# Substitutions in a minibinder against a DUF2577 domain-containing protein

The target was a DUF2577 domain-containing protein from Eubacteriales.

Target sequence: MSRSFDESMTAAVSALMQLGRRAAQPSAFSIGEVLHSGNGTLQVSCGELVLEPEDLYLAQGLDYRWSVDDGSALKLRRGDRVVLLSLDGQDYYLICKAVKA

Starting binder: SMSPEEFEETLSDPERRKAFAEAFAKNHYPATQGPMWEMFKKVRRARRGSKDPEELAEQVREINAELLPKIAEAQGMSEDDLKEFLRALAQQ

Backbone model:
């Protein structure tokens, strides 16, 4: 009862999520914002989604493990705007920071 | 739009499924995507971290108990109605 029922609910929710995402998101690219970064914590918004390190592949050199903000351009900071790519809506590639010119 | 039979028929027909997905994206997904994403992530985390099927089943049950109410609230429906809707969606 509980295993089959709970697995069915999860599968149904996943199916709805995929249907909604595919219909609502015409581009694989999204603009996100860093919500938290530092000391091994990273949270990045993508619309209403919150992405964490387990959801992300970072462009080489981008850093969220820092403990001191020394001004390095490679450090991800709260408020940073980032470009995100996802083909499957499950894994997201954080490609670069974007700063206003 | 509440009939389980009509819903099954909709999901089995590619053109009707597309129309349903577009309506869902317009009317329901914006409000529900947050808690649905959290549910997906927590279940994926549990599956990756668990080697014991009974432990995994318990974790999934707990995740559903936490997040189905939030999804229901975001859609403006009772948890019982949401479960009935999801049950119809999961039917063969």
């Amino acid at each position: 009862m509980s295993r089959s029922f709970d697995e069915s609910m999860t599968a149904a929710v996943s199916a709805l999520m995929q249907l909604g995402r595919r219909a609502a998101q015409p581009s694989a690219f999204s603009i996100g914002e860093v919500l938290h970064s530092g000391n091994g914590t990273l949270q990045v918004s993508c619309g209403e989604l919150v992405l964490e390190p387990e959801d992300l592949y970072l462009a080489q050199g981008l850093d969220y493990r820092w403990s001191v903000d020394d001004g390095s351009a490679l450090k991800l900071r709260r408020g940073d705007r980032v470009v995100l790519l996802s083909l499957d809506g499950q894994d997201y590639y954080l490609i670069c920071k974007a700063v206003k010119a | 739009s509440m009939s389980p039979e009509e819903f099954e028929e909709t999901l089995s027909d590619p053109e009707r499924r597309k129309a349903f997905a577009e309506a869902f994206a317009k009317n329901h997904y914006p409000a529900t995507q947050g808690p649905m994403w959290e549910m997906f992530k927590k279940v994926r985390r549990a599956r990756r971290g668990s080697k014991d099927p009974e432990e995994l089943a318990e974790q999934v049950r707990e995740i559903n108990a936490e997040l189905l109410p939030k999804i229901a609230e975001a859609q403006g429906m009772s948890e019982d109605d949401l479960k009935e809707f999801l049950r119809a969606l999961a039917q063969q």

All structures and binding effects described here were computed, not measured.

## Binder helix 2 and its neighbours

The first candidate carried Trp37Glu + Leu86Phe. Binder Trp37 had nestled among target Met17, Leu49, Leu51 and Tyr92, near Asp55, while Leu86 touched target Met9, Ala12 and Val13. The candidate was predicted to bind far worse, with no reliable placement on the target. Glutamate was probably ill-suited to a greasy site bordered by an aspartate.

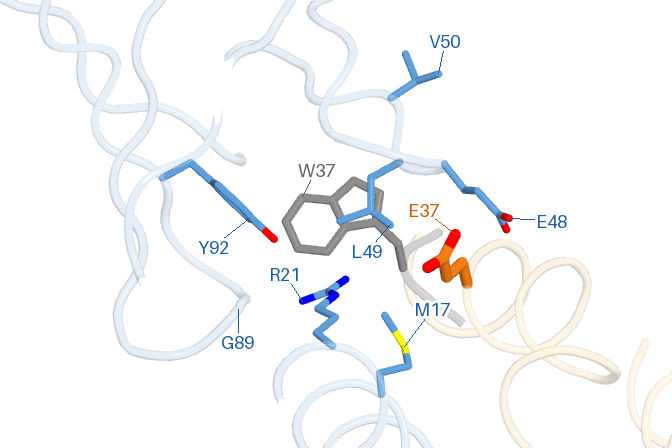
Trp37Glu near target Met17, Leu49 and Tyr92, with the old side chain gray, the new one orange and target residues blue. Only one of the repeated predictions is pictured each time, with dashes for its possible hydrogen bonds; the text counts only contacts that most of the models share.

Tyr29Arg + Lys41Ser + Arg61His + Leu68Phe replaced contacts with target Met17, Gly20 and Arg21 (Tyr29) and Met9 (Leu68), along with salt bridges to target Glu52 and Asp55 (Lys41) and Asp6 (Arg61). The modelled interaction got much weaker, and its geometry was uncertain. Removing positive charges opposite acidic residues may have contributed.

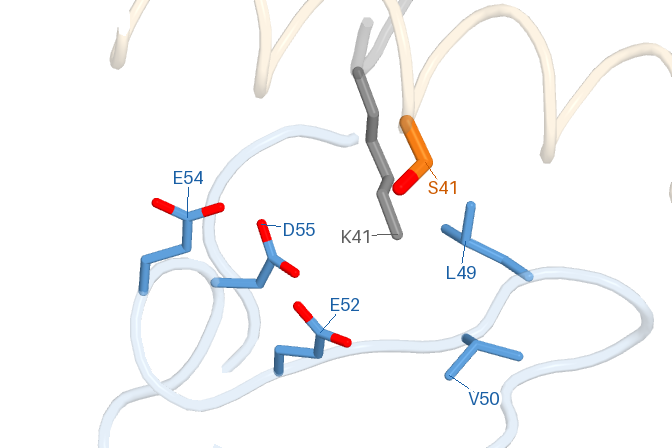
Lys41Ser beside target Val50, Glu52 and Asp55.

In Ala21Pro + Met39Ala, the original alanine had touched target Leu19, and the methionine target Thr10 and Val13. The pair was predicted to be very harmful, and no dependable complex emerged. Proline can disrupt a helix and alanine offers little surface, so either could have been responsible.

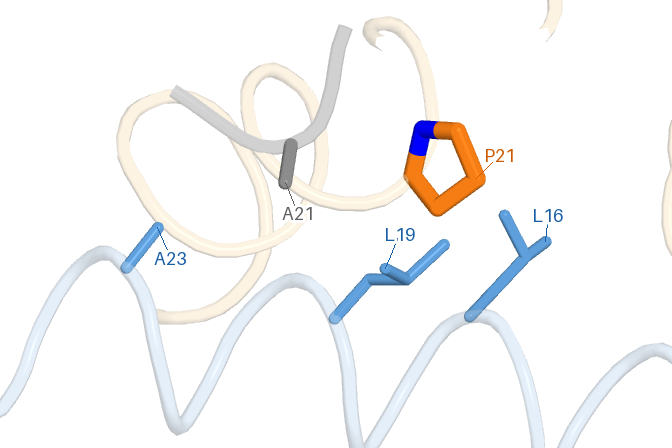
Ala21Pro, laid onto the parent's pose, near target Leu16, Leu19 and Ala23.

## The edges of the interface

Pro30Gly + Arg87Gln altered a proline that grazed target Glu48 and an arginine resting against target Phe5. This candidate was predicted to bind better and became the parent. Gly30 remained peripheral, Gln87 met target Met9, and binder Tyr29 gained a hydrogen bond to target Gln25. Removing the proline may have let helix 2 settle differently, though neither substitution was tested alone.

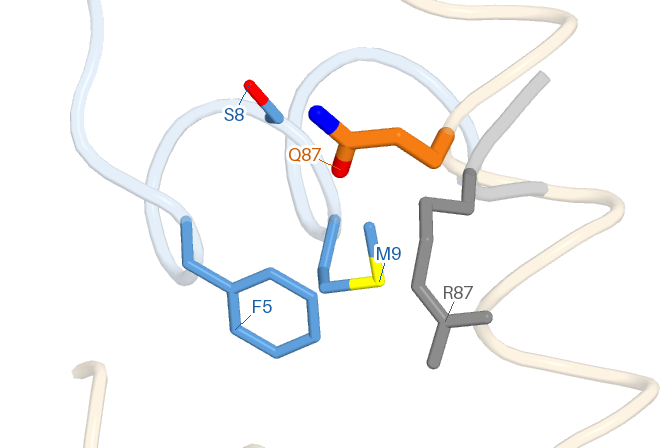
Arg87Gln beside target Phe5, Ser8 and Met9.

Next came Ala25Asp + Gly30Leu + Met39Asp + Arg48Asn. Binder Ala25 had touched target Leu16 and Leu19, Gly30 had skirted Glu48 and Leu49, Met39 had covered Thr10 and Val13, and Arg48 had paired with Asp91. The set was predicted to diminish binding sharply, leaving the binder's position unresolved. Aspartates facing largely nonpolar surface were a likely cost.

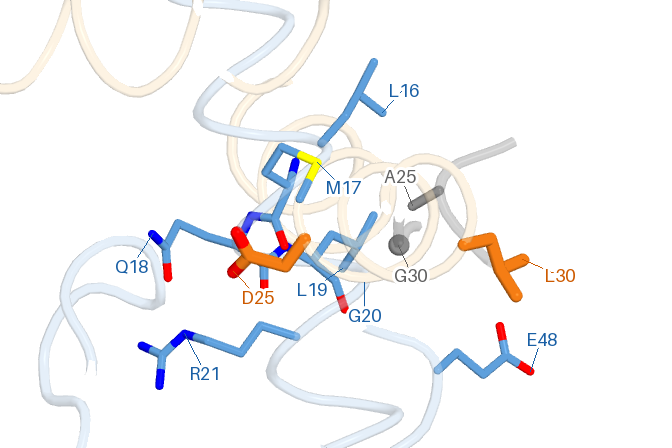
Ala25Asp and Gly30Leu, laid onto the parent's pose, near target Leu16, Leu19 and Glu48.

Gln33Arg + Asn64Arg replaced a glutamine that brushed target Glu48 and an asparagine hydrogen-bonded to target Asp6. Predicted binding was far worse. Arg33 reached target Leu49 and Arg64 formed a salt bridge with Asp6, while binder Tyr29 lost its contacts with Gln25 and Leu49. These shifts did not readily explain so large a drop.

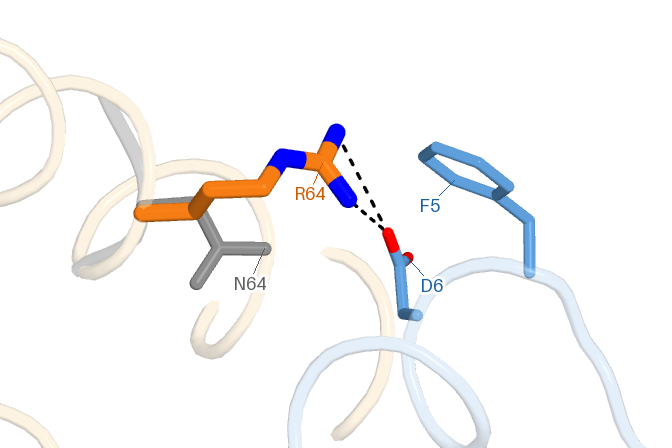
Asn64Arg near target Phe5 and Asp6, with the parent laid onto the new pose.

## The hydrophobic core

Trp37Phe + Phe40Leu shrank two central residues. The tryptophan had contacted target Met17, Leu49 and Leu51, and the phenylalanine target Ser14, Met17 and Gln90. The modelled interaction got stronger, and both substitutions were kept. Phe37 lay against target Leu49, Leu51, Asp55 and Gln90, and Leu40 against Thr10, Val13, Ser14 and Gln90. The smaller, still hydrophobic pair may have seated the helix more comfortably.

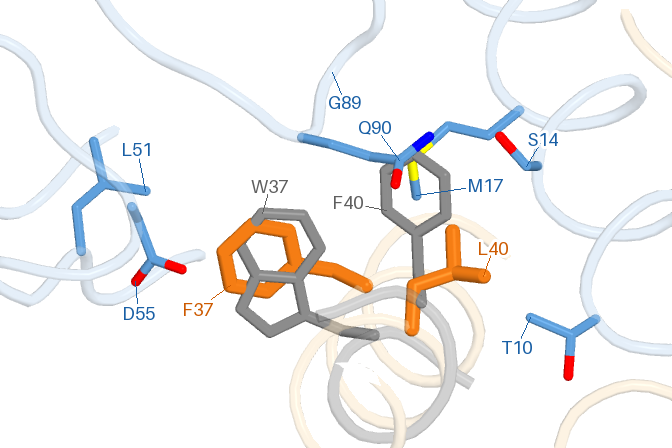
Trp37Phe and Phe40Leu among target Thr10, Ser14, Leu51 and Gln90.

Val60Leu + Leu86Met changed the residues lying against target Asp6 (Val60) and Met9, Ala12 and Val13 (Leu86). Although conservative, the pair was predicted to be very harmful. Met86 kept the same partners, but Leu60 only skimmed target Asp6 and Glu7, and binder Arg44 traded a hydrogen bond to Gln90 for a salt bridge to Asp91. The contacts left the size of the loss unexplained.

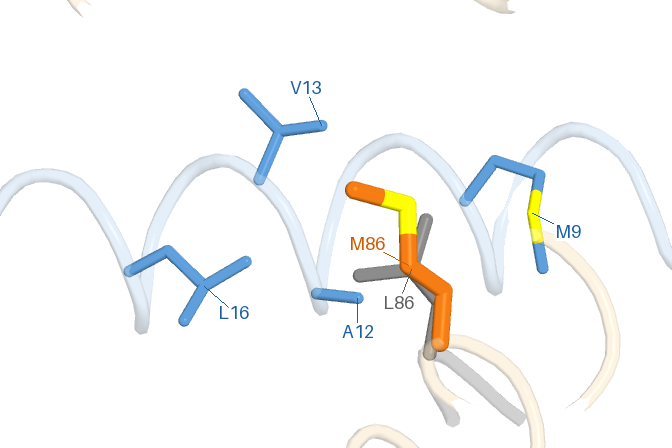
Leu86Met against target Met9, Ala12, Val13 and Leu16.

The following candidate combined Lys26Ala + Gln33Leu + Phe37Tyr + Leu86Phe. In the parent, Lys26 touched target Ala23, Gln33 met Leu49, Phe37 sat by Leu49 and Leu51, and Leu86 by Met9, Ala12 and Val13. It was predicted to bind much worse and could not be placed with confidence. Burying a tyrosine hydroxyl at position 37 was one possible penalty.

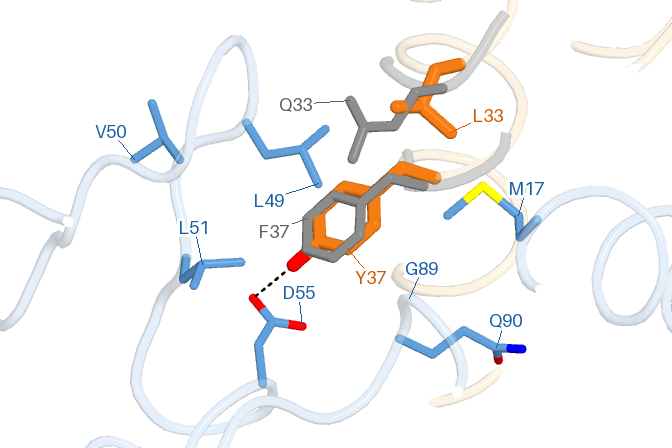
Phe37Tyr and Gln33Leu near target Leu49, Leu51 and Asp55.

Met36His + Phe37Trp + Leu40Val + Phe85Lys affected residues covering target Val13, Leu16 and Met17 (Met36), Leu49 and Leu51 (Phe37), Thr10 to Ser14 (Leu40) and Leu16 (Phe85). The modelled interaction became far weaker, with no trustworthy arrangement. Since earlier designs had accommodated Trp37, the polar residues introduced beside target Leu16 were likelier culprits.

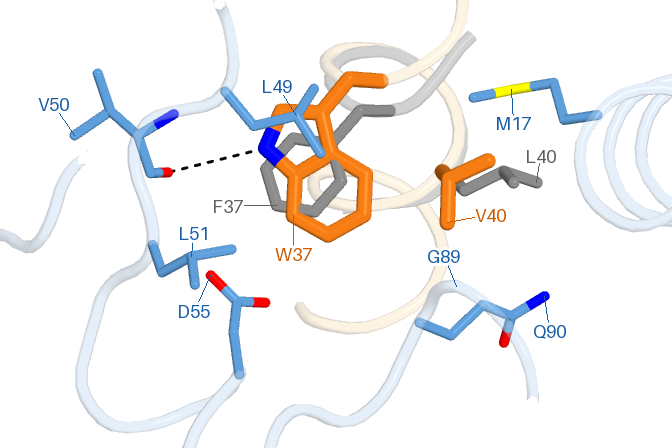
Phe37Trp and Leu40Val near target Met17, Leu51 and Gln90.

Tyr29Met + Met36Leu + Leu40Ala + Gln75Met followed. Binder Tyr29 had spanned target Gly20, Arg21, Ala24 and Gln25, Met36 and Leu40 had shared Val13, and Gln75 had just reached Leu16. A steep fall in binding was predicted, and the docking was uncertain. Losing the flat ring and shortening position 40 probably reduced coverage of the target helix.

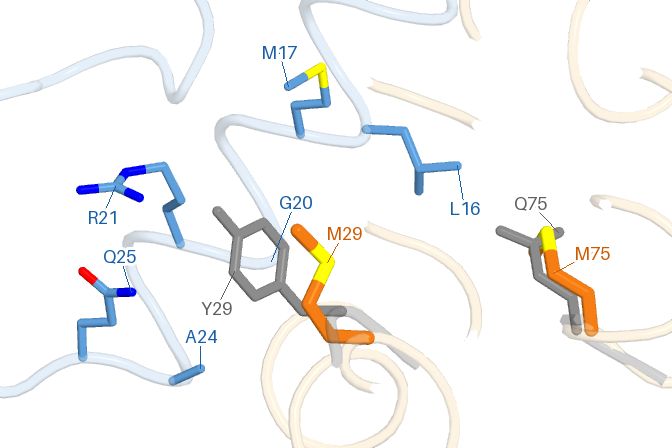
Tyr29Met and Gln75Met near target Leu16, Gly20, Arg21 and Ala24.

In Met39Leu + Leu40Ile + Phe85Arg + Leu89Asp, the first two positions had contacted target Val13, while Phe85 touched Leu16 and Leu89 lay loosely by Ala12 and Leu16. This set was predicted to diminish binding greatly and gave no convincing complex. Charges near target Leu16 were a plausible cause, as was β-branched isoleucine, which is less suited to helices than leucine.

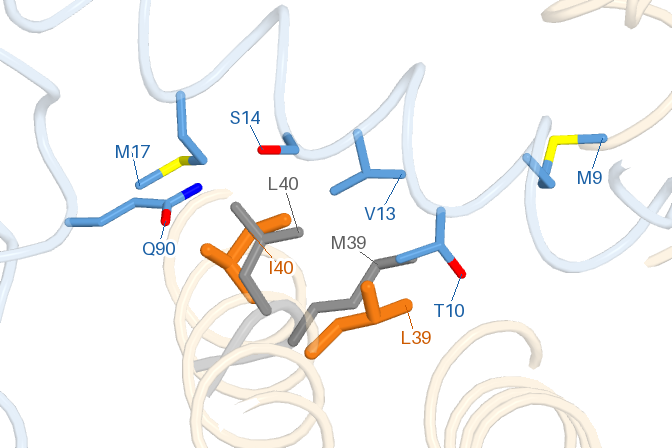
Leu40Ile and Met39Leu beside target Thr10, Val13 and Ser14.

## The acidic patches

Gln33Arg + Gly34Lys + Met39Tyr + Asn64Arg changed residues at target Leu49 (Gln33 and, marginally, Gly34), Val13 (Met39) and Asp6 (Asn64). The combination was predicted to boost binding and became the parent. Arg33 formed a salt bridge with target Glu48 and a hydrogen bond with Tyr92, Lys34 lay along Leu49, and Tyr39 covered Thr10 and Val13. Arg64 paired with target Asp6 and leaned on Phe5 and Met9. The same arginines had fared badly before, so their effect apparently depended on the accompanying substitutions or the revised core.

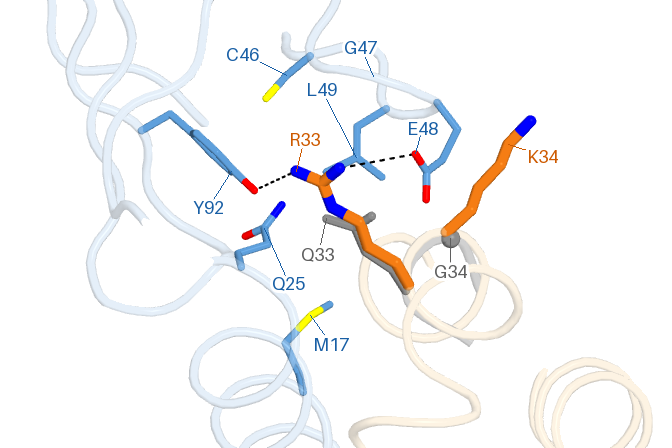
Gln33Arg and Gly34Lys near target Glu48, Leu49 and Tyr92.

Lys26Leu + Arg45Gln removed a lysine touching target Ala23 and an arginine salt-bridged to target Glu52 and Glu54. The candidate was predicted to bind worse. Leu26 extended to target Ala24, while Gln45 hydrogen-bonded to Glu54. The extra nonpolar contact probably failed to offset the lost charge pairing.

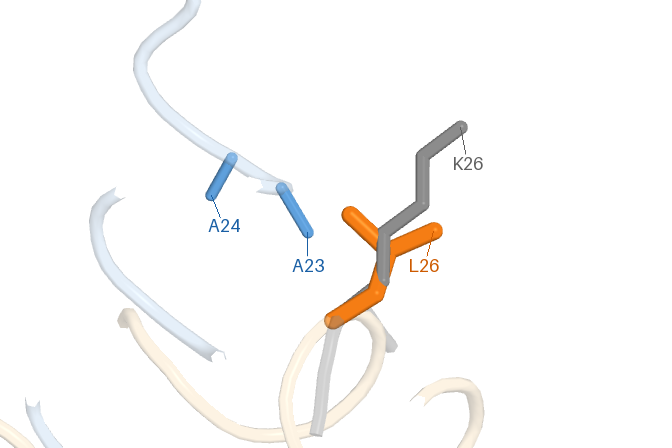
Lys26Leu beside target Ala23 and Ala24.

## Binder helix 4 and the target's long helix

Ala21Val + Leu89Tyr enlarged residues that had only light contact with target Leu19 (Ala21) and Ala12 and Leu16 (Leu89). The pair was predicted to be strongly harmful. Val21 stayed marginal, Tyr89 lay on target Ala12 and Ala15, and binder Leu86 lost contact with Val13. The bulky ring may have displaced helix 4, although the contacts changed little.

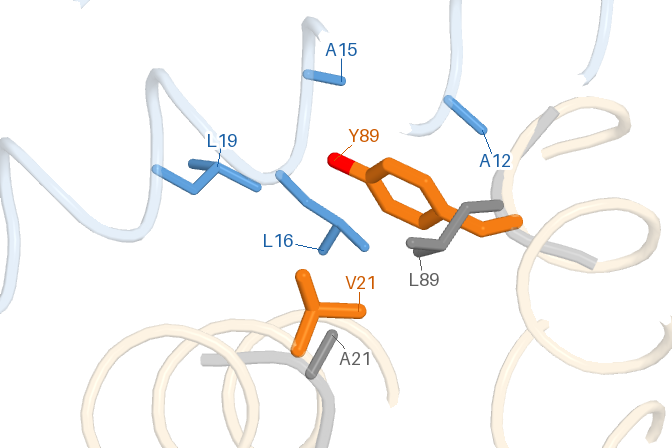
Leu89Tyr and Ala21Val along target Ala12, Ala15, Leu16 and Leu19.

Lys18Gln + Met36Phe + Leu86Phe + Ala90Gly was then examined. Binder Lys18 had no stable target partner, Met36 had touched target Val13, Leu16 and Met17, Leu86 had met Met9, Ala12 and Val13, and Ala90 had rested on Ser8. The modelled interaction got stronger, and the set was retained. Both phenylalanines contacted target Leu16, as did binder Phe24 and Ala25. The Gly90 backbone hydrogen-bonded to target Arg3, and Gln18 grazed Leu19. Fuller enclosure of Leu16 may have helped, and the result suggested that Phe86 alone had not caused the earlier losses.

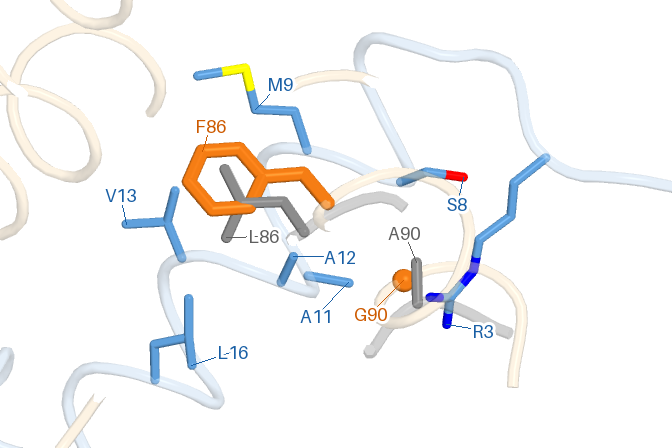
Leu86Phe and Ala90Gly beside target Arg3, Ser8, Met9, Ala12 and Leu16.

## What the target wants from a binder

That candidate was the best overall and was predicted to bind far better than the starting design, with a confidently modelled interface.

Final binder: SMSPEEFEETLSDPERRQAFAEAFAKNHYGATRKPFFEYLKKVRRARRGSKDPEELAEQVREIRAELLPKIAEAQGMSEDDLKEFFQALGQQ

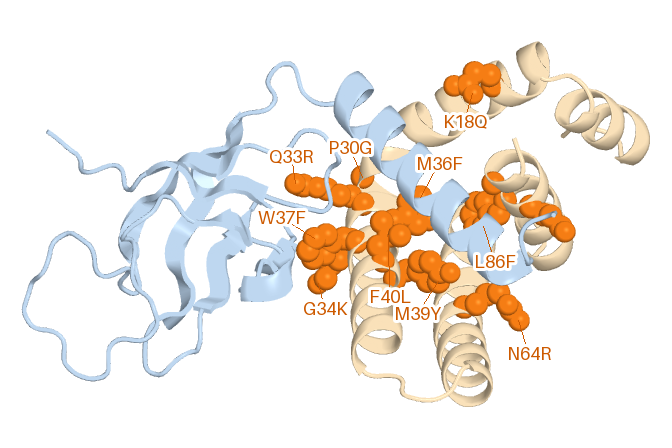
The final complex, with the target pale blue, the binder pale orange and side chains that differ from the start as orange spheres.

The predictions favored hydrophobic coverage of the target helix running through Met9, Val13, Leu16 and Gly20. Aromatic rings at binder positions 24, 29, 36, 39, 85 and 86 supplied much of it, with leucines at 40 and 89. Phenylalanine at 37 suited the neighbouring target Leu49 and Leu51.

Around this core, the models favored long, positively charged side chains: binder Arg33 opposite target Glu48, Lys41 and Arg45 opposite Glu52, Glu54 and Asp55, Arg44 opposite Asp91, and Arg64 opposite Asp6.

The predictions disfavored candidates that put charges at binder positions 25, 37, 39, 85 or 89, removed the positive charge at 41 or 45, or placed proline at 21. Replacing Tyr29, or changing Leu40 to alanine, valine or isoleucine, also accompanied large predicted losses. Because substitutions always came in groups, these preferences rest on combinations and may not hold for each residue alone.